How does a protein grip a surface crowded with negative charge? Our site is mostly helical and lined with glutamates and aspartates, with a few aromatic and aliphatic side chains among them. Burying a carboxylate means stripping away its water, and a binder has to repay that cost.

The target is a thiol:disulfide interchange protein from Bacteroidota, and the binder is a nanobody. All the structures and binding outcomes here come from a model, and none has been measured.

Target sequence: MKKLFVLLIVLCCIHVYAQNRTLPDISIKDVNGVEKAIQSYATNGKISIFSFWATWCAPCKKELNNISEVYDDWKKEYGLEVIAVSIDNARNVAKVKPYVDGQAWDYEVLLDTNEEFKRAMNVQTVPFTMLVDKSGKIVYTHIGYVEGDEFNLEEEIQKIK

Starting nanobody: QVQLQESGGGLVQAGGSLRLSCAASGRTSMVQVYGWFRQAPGKEREFVATVLAKDGSTVYADFVKGRFTLSRDNAKNMVYLQMNSLKPEDTAVYYCGARLSLVLSRKPEDYKYWGQGTQVTVSS

Structure prediction before any mutation:
Amino acid sequence: MKKLFVLLIVLCCIHVYAQNRTLPDISIKDVNGVEKAIQSYATNGKISIFSFWATWCAPCKKELNNISEVYDDWKKEYGLEVIAVSIDNARNVAKVKPYVDGQAWDYEVLLDTNEEFKRAMNVQTVPFTMLVDKSGKIVYTHIGYVEGDEFNLEEEIQKIK
Amino acid sequence: QVQLQESGGGLVQAGGSLRLSCAASGRTSMVQVYGWFRQAPGKEREFVATVLAKDGSTVYADFVKGRFTLSRDNAKNMVYLQMNSLKPEDTAVYYCGARLSLVLSRKPEDYKYWGQGTQVTVSS
């Protein structure tokens, strides 16, 4: 019994450790109600940046506004896309599309209303950023935002382009 | 949100030197690349030199041929273009541009912010 229990604990730790390296096998909707398979971003030949945010998150909105000033340059230079993942719950999800439209953001916007994607990636707080290479491997993460962090992100993008 | 102001232009005889300055103000922490461009009457804005603010890496147009040196002083938010061995064909309005991406660019359309320009006139 004790030897089998120790083996199960070791196997659990291995699985948890591995899950933080790749995108999950889940689907969530975008702001237009279109279902998106998260693993499709691992196979589309692009670098992907996932930015977890909410309409109530002031530092998240500042980050995405500042990235929007360089996003055209980044798409051109790196062949990447930014996916803004809203964690707004059912009470707030209706605010997401009007906010995005009002900012004129050119991002793909997903609705993680039930936090399925947030939980799968073990995201604790927003803002949270993941950089995913063309093979679907997560190569960089960042918690929080201060002005200038987007240029540290750009340095990491340059390493994997 | 970023303001650029050029200075140091003027009239100089062929073979002479000028030092152009570009003062940046506003949200200067966002600027990653500075560039110098020039525009002669009836011509398009032409690339002269560009620099990465963080490490000073530079790229020059081929016509520069070592005559111009671009430098920056991040503490003062200043960018300089030292122009030596000036020729009549260097006569133009010189513009400072700023770019928010880390990638150096020779293309004026990649620069988001511009100064008003400073006239350089080289007499024969």

Residues are numbered sequentially along each chain, not by an antibody scheme. Each mutant is made from the best design so far, the incumbent, and compared with it.

## Asparagine in place of Lys54

We begin in the nanobody's CDR2, where Lys54 forms a salt bridge with the target's Glu155. With asparagine here, the mutant is predicted to bind far worse, and we keep the starting design. The model cannot place the mutant reliably, so we can only infer that a short, neutral amide fails to replace an important charge pair.

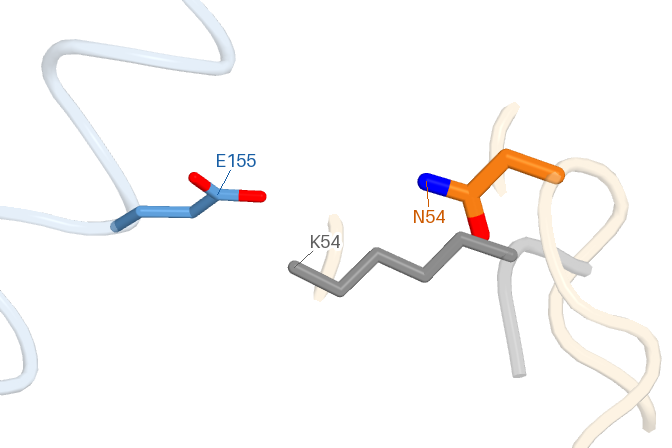
Asparagine in place of Lys54 near Glu155, with the old side chain gray, the new one orange and target residues blue. Dashes in these pictures mark polar contacts in a single prediction; the discussion ignores those that don't recur across predictions.

## Isoleucine in place of Leu102

In CDR3, Leu102 lies against the target's Glu154, Glu155 and Gln158, and its backbone hydrogen-bonds to Glu154. The isoleucine mutant is a better predicted binder and becomes the incumbent. It keeps all of this and also reaches the target's Phe151. Moving the branch point probably fits the same hydrocarbon more closely to the helix and its aromatic ring.

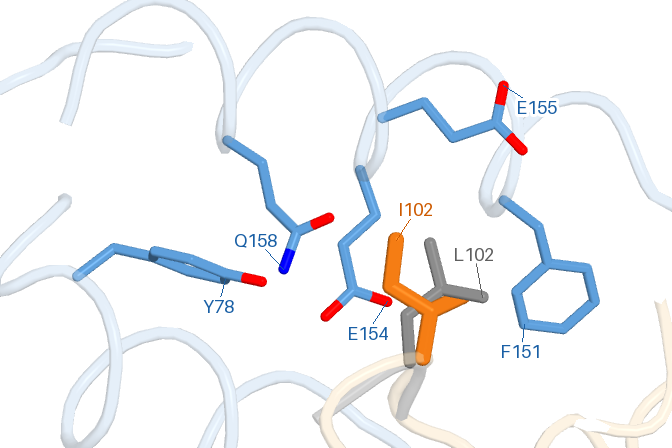
Isoleucine in place of Leu102, with the target's Phe151, Glu154, Glu155 and Gln158.

## Aspartate in place of Ser101

Next door, Ser101 hydrogen-bonds to the target's Glu154. Aspartate here underperforms badly in silico and is dropped. No dependable complex emerges, but repulsion is a plausible cause, since the mutation puts a carboxylate near the target's Asp73, Glu77 and Glu154.

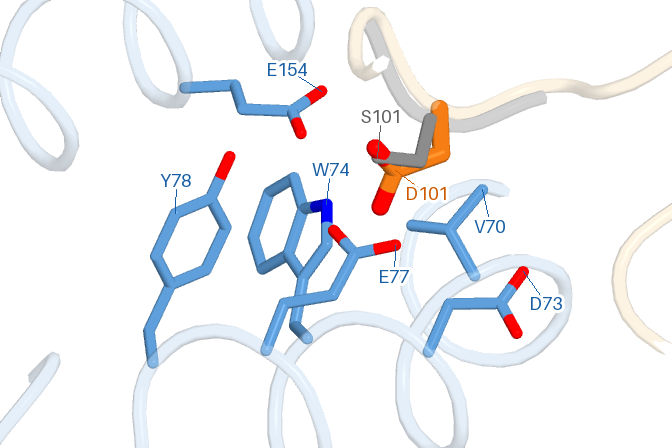
Aspartate in place of Ser101, with the target's Asp73, Glu77 and Glu154.

## Glutamine in place of Met30

Over in CDR1, Met30 rests on the target's Asn66, Glu147 and Phe151. Glutamine leaves predicted binding about the same, so methionine stays. The amide gives up that packing and hydrogen-bonds to the target's Glu69, apparently an even trade.

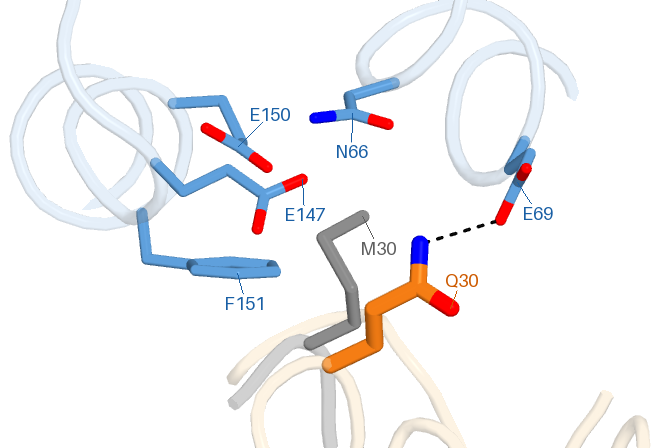
Glutamine in place of Met30, with the target's Asn66, Glu69, Glu147 and Phe151.

## Lysine in place of Arg99

Arg99, in CDR3, makes salt bridges to the target's Asp73 and Glu77. Lysine preserves the charge, yet the mutant is a far poorer predicted binder, and we keep arginine. The lysine finds no lasting partner, and the nanobody's Ser101 loses its hydrogen bond to the target's Glu154. Arginine's longer reach and broad guanidinium group may be what holds the loop in position.

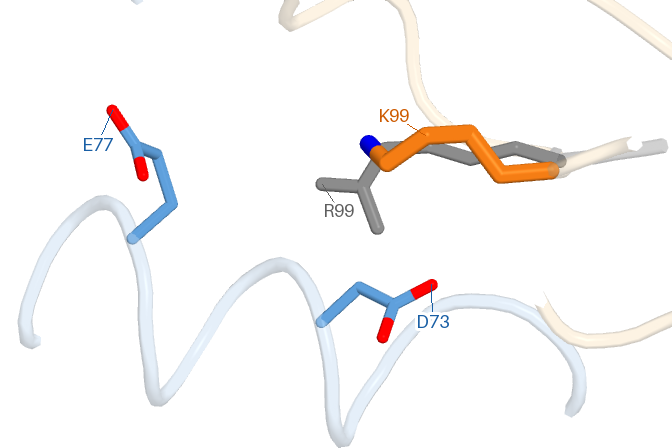
Lysine in place of Arg99, with the target's Asp73 and Glu77.

## Phenylalanine in place of Lys54

We return to the CDR2 lysine that pairs with the target's Glu155. With phenylalanine, the mutant is predicted to bind much worse and is set aside. The ring only grazes Glu155, and a new hydrogen bond from the nanobody's Ser29 to the target's Glu147 does not compensate. Both a polar and an aromatic replacement have now fallen short, which points to the positive charge.

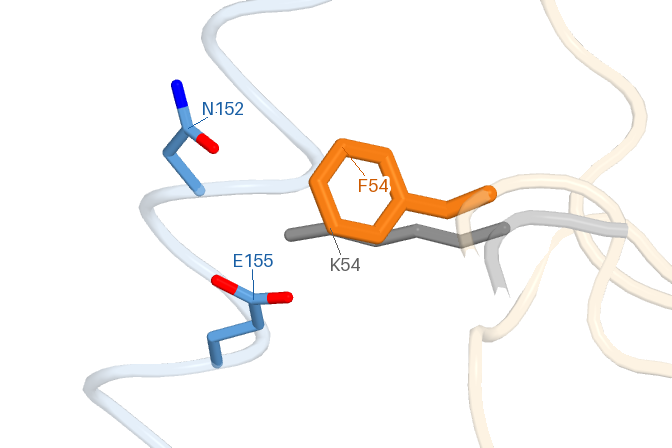
Phenylalanine in place of Lys54, with the target's Asn152 and Glu155.

## Tyrosine in place of Asp110

Asp110, in CDR3, forms a salt bridge with the target's Lys76 but also sits near the like charges of Asp73 and Glu77. Tyrosine underperforms by a wide margin in silico, so aspartate remains. The ring settles against Lys76 and Glu77. The lost salt bridge seems to matter more than the repulsion that goes with it.

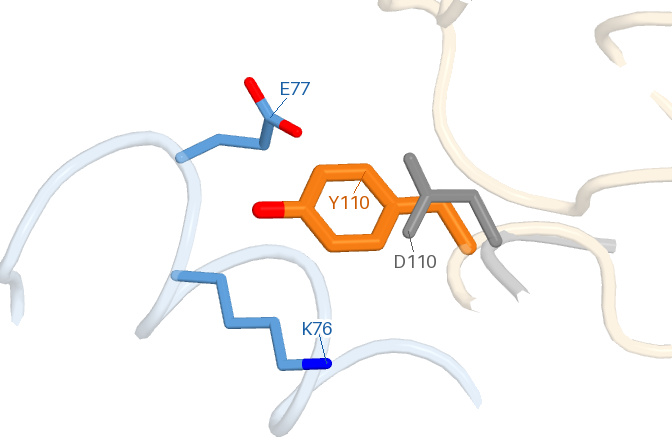
Tyrosine in place of Asp110, with the target's Lys76 and Glu77.

## Tryptophan in place of Val103

Val103, also in CDR3, leans on the target's Glu77. The tryptophan mutant is a much poorer predicted binder, and we discard it. The indole still touches Glu77 but gains no new partner, while the nanobody's Arg99 loses its salt bridge to that glutamate. The extra bulk may push the loop out of position.

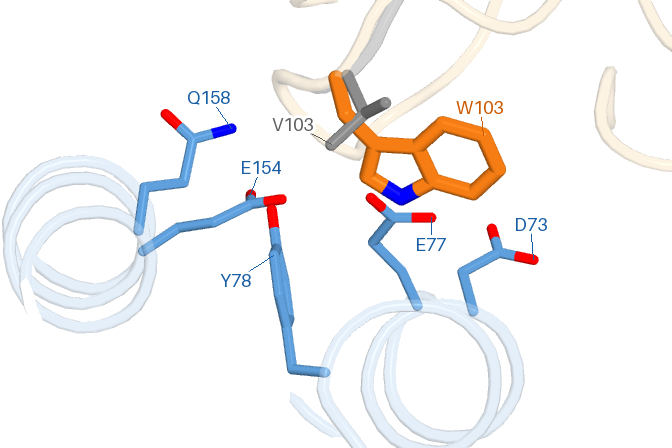
Tryptophan in place of Val103, with the target's Asp73, Glu77 and Tyr78.

## Tryptophan in place of Lys112

Late in CDR3, Lys112 hydrogen-bonds to the backbone of the target's Glu69. Put tryptophan here and the design is predicted to bind far worse, leaving the incumbent in place. The docking is too uncertain to read contacts from. Perhaps a large ring cannot be accommodated at this polar edge.

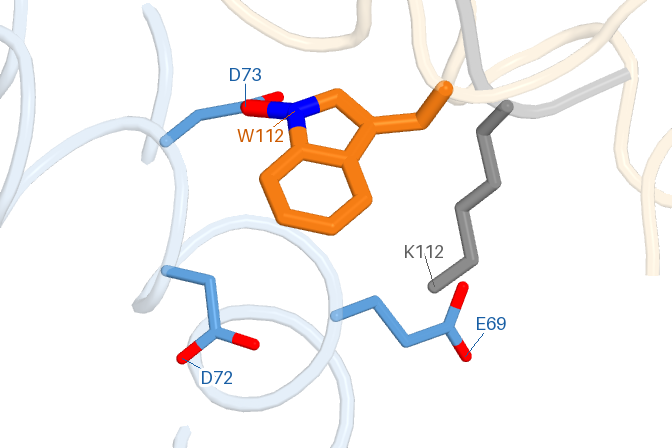
Tryptophan in place of Lys112, with the target's Glu69, Asp72 and Asp73.

## Proline in place of Leu100

Leu100, in CDR3, covers the target's Glu69 and Val70. The proline mutant underperforms in silico and is not kept. Proline touches Val70 and Phe151, and contacts shift in the other loops too: the nanobody's Met30 leaves the target's Asn66 and Glu147 for Glu69. In CDR3 itself, Arg99 loses its salt bridge to the target's Asp73. Proline's constrained backbone may change how the whole nanobody sits.

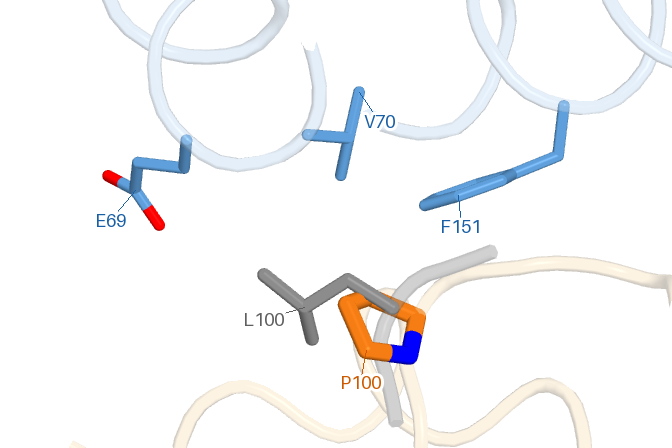
Proline in place of Leu100, with the target's Glu69, Val70 and Phe151.

## Arginine in place of Met30

Back in CDR1, Met30 still lies against the target's Asn66, Glu147 and Phe151. The arginine mutant outperforms the incumbent in silico and takes over. Arginine keeps the packing on Asn66 and Phe151, hydrogen-bonds to the Asn66 backbone, and forms salt bridges with the target's Glu69, Glu147 and Glu150. Elsewhere, the nanobody's Arg99 lets go of the target's Glu77, and its Asp110 moves clear of the nearby acids. Since neutral glutamine brought no gain, the likely advantage is positive charge on a chain long enough to pack.

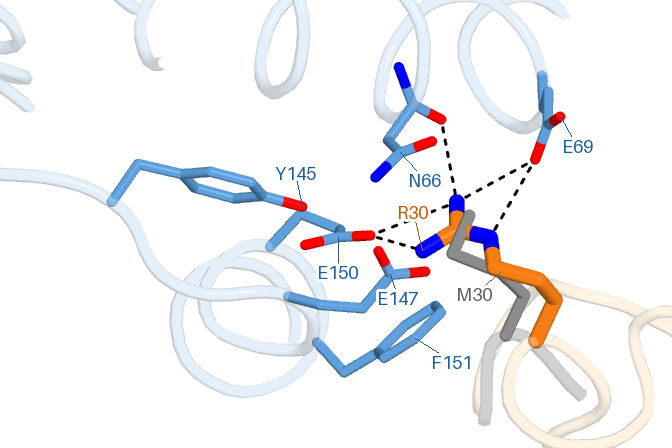
Arginine in place of Met30, with the target's Asn66, Glu69, Glu147, Glu150 and Phe151.

## Isoleucine in place of Ser101

Ser101, in CDR3, still offers its hydrogen bond to the target's Glu154. With isoleucine, the design is predicted to bind better, and this mutation joins Ile102 and Arg30 in the incumbent. The new side chain nestles against the target's Val70, Asp73, Trp74 and Glu77. Its neighbor Ile102 gives up packing on the target's Glu155 and Gln158 but gains a backbone hydrogen bond to Gln158. Covering a hydrophobic patch between the acids appears to be worth more than serine's hydrogen bond, and such a patch would also suit aspartate poorly.

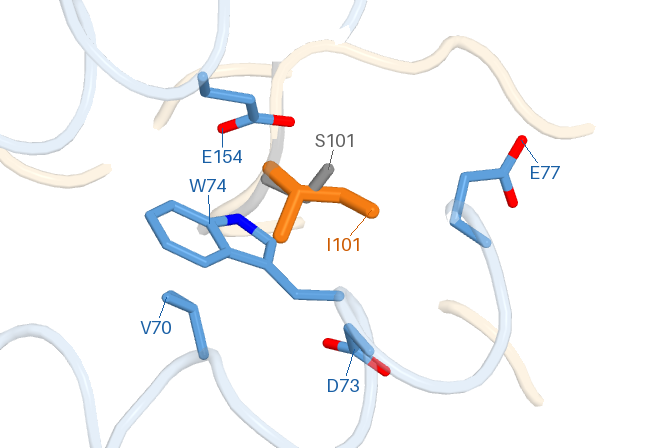
Isoleucine in place of Ser101, with the target's Val70, Asp73, Trp74 and Glu77.

## Isoleucine in place of Val103

In this incumbent, CDR3's Val103 again touches the target's Glu77. The isoleucine mutant performs about equally in silico, so valine stays. The extra carbon reaches the target's Tyr78 with no evident benefit. This position seems to tolerate a small increase in size, though not tryptophan's bulk.

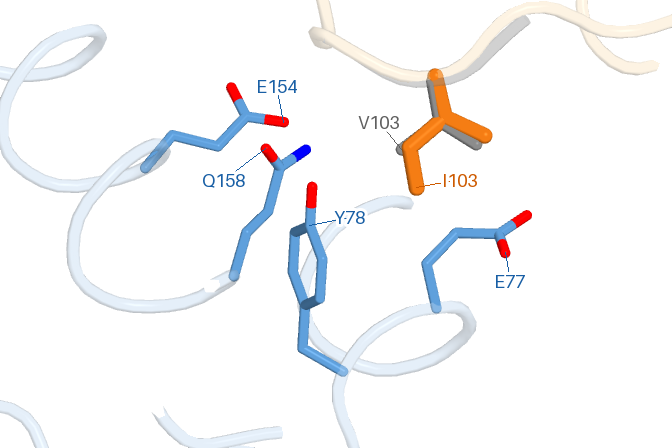
Isoleucine in place of Val103, with the target's Glu77 and Tyr78.

## Asparagine in place of Lys112

By now, CDR3's Lys112 only brushes the target's Glu69 and Asp73. Asparagine gives a comparable predicted binder and is not carried forward. It hydrogen-bonds to Asp73, and the nanobody's Leu100 picks up contact with the target's Val70. The charge looks dispensable in this design, which suggests that tryptophan's earlier trouble lay in its size or hydrophobicity.

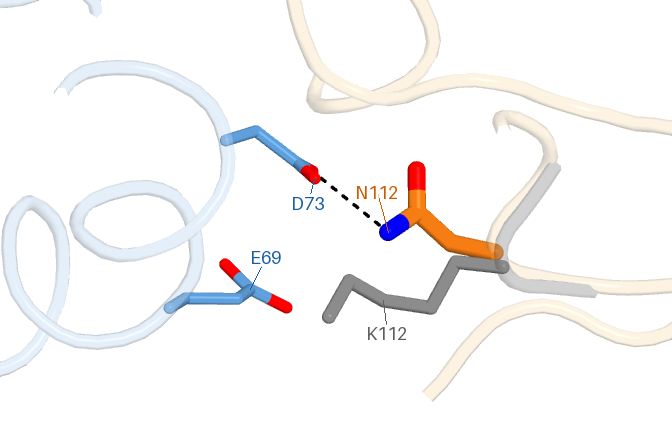
Asparagine in place of Lys112, with the target's Glu69 and Asp73.

## Isoleucine in place of Gln32

Gln32, in CDR1, sits against the target's Phe151. The isoleucine mutant is a poorer predicted binder, and glutamine is retained. Isoleucine touches the same ring, so that contact alone does not explain the result. The cost may arise nearby: amid several shifts, the nanobody's Arg30 loses its salt bridge to the target's Glu147 and its packing on Phe151.

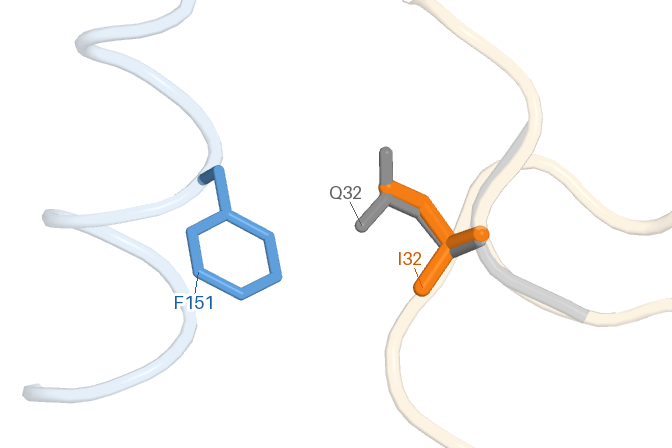
Isoleucine in place of Gln32, with the target's Phe151.

## What this target wants

The best design carries arginine in place of Met30, isoleucine in place of Ser101 and isoleucine in place of Leu102. It is predicted to bind far better than the starting nanobody, and its interface is modelled with confidence.

Final nanobody: QVQLQESGGGLVQAGGSLRLSCAASGRTSRVQVYGWFRQAPGKEREFVATVLAKDGSTVYADFVKGRFTLSRDNAKNMVYLQMNSLKPEDTAVYYCGARLIIVLSRKPEDYKYWGQGTQVTVSS

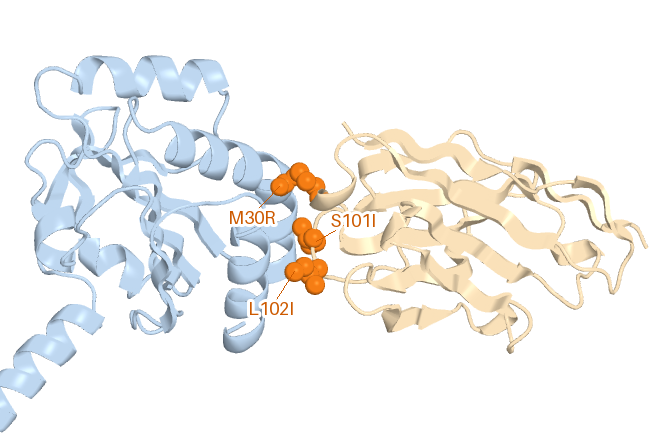
The final complex, with the target pale blue, the nanobody pale orange and the side chains that differ from the start as orange spheres.

The predictions favor long, positive side chains facing the target's acids. The nanobody's Arg30 and the untested Arg27 serve the cluster around the target's Glu69 and Glu147, while its Lys54 pairs with Glu155. The target's Lys76 calls for the opposite charge, supplied by the nanobody's Asp110. Arginine is also preferred to lysine at nanobody position 99, although its salt bridges do not persist in the final model.

Between the charges, the predictions favor branched hydrocarbon from CDR3: Ile101 on the target's Val70 and Trp74, and Ile102 on its Phe151, with backbone hydrogen bonds to Glu154 and Gln158. Around these, they support leucine at nanobody position 100, valine or isoleucine at 103, glutamine at 32, and lysine or asparagine at 112.

They disfavor neutral replacements at nanobody positions 54 and 110, aspartate at 101, proline at 100, isoleucine at 32, and tryptophan at 103 or 112.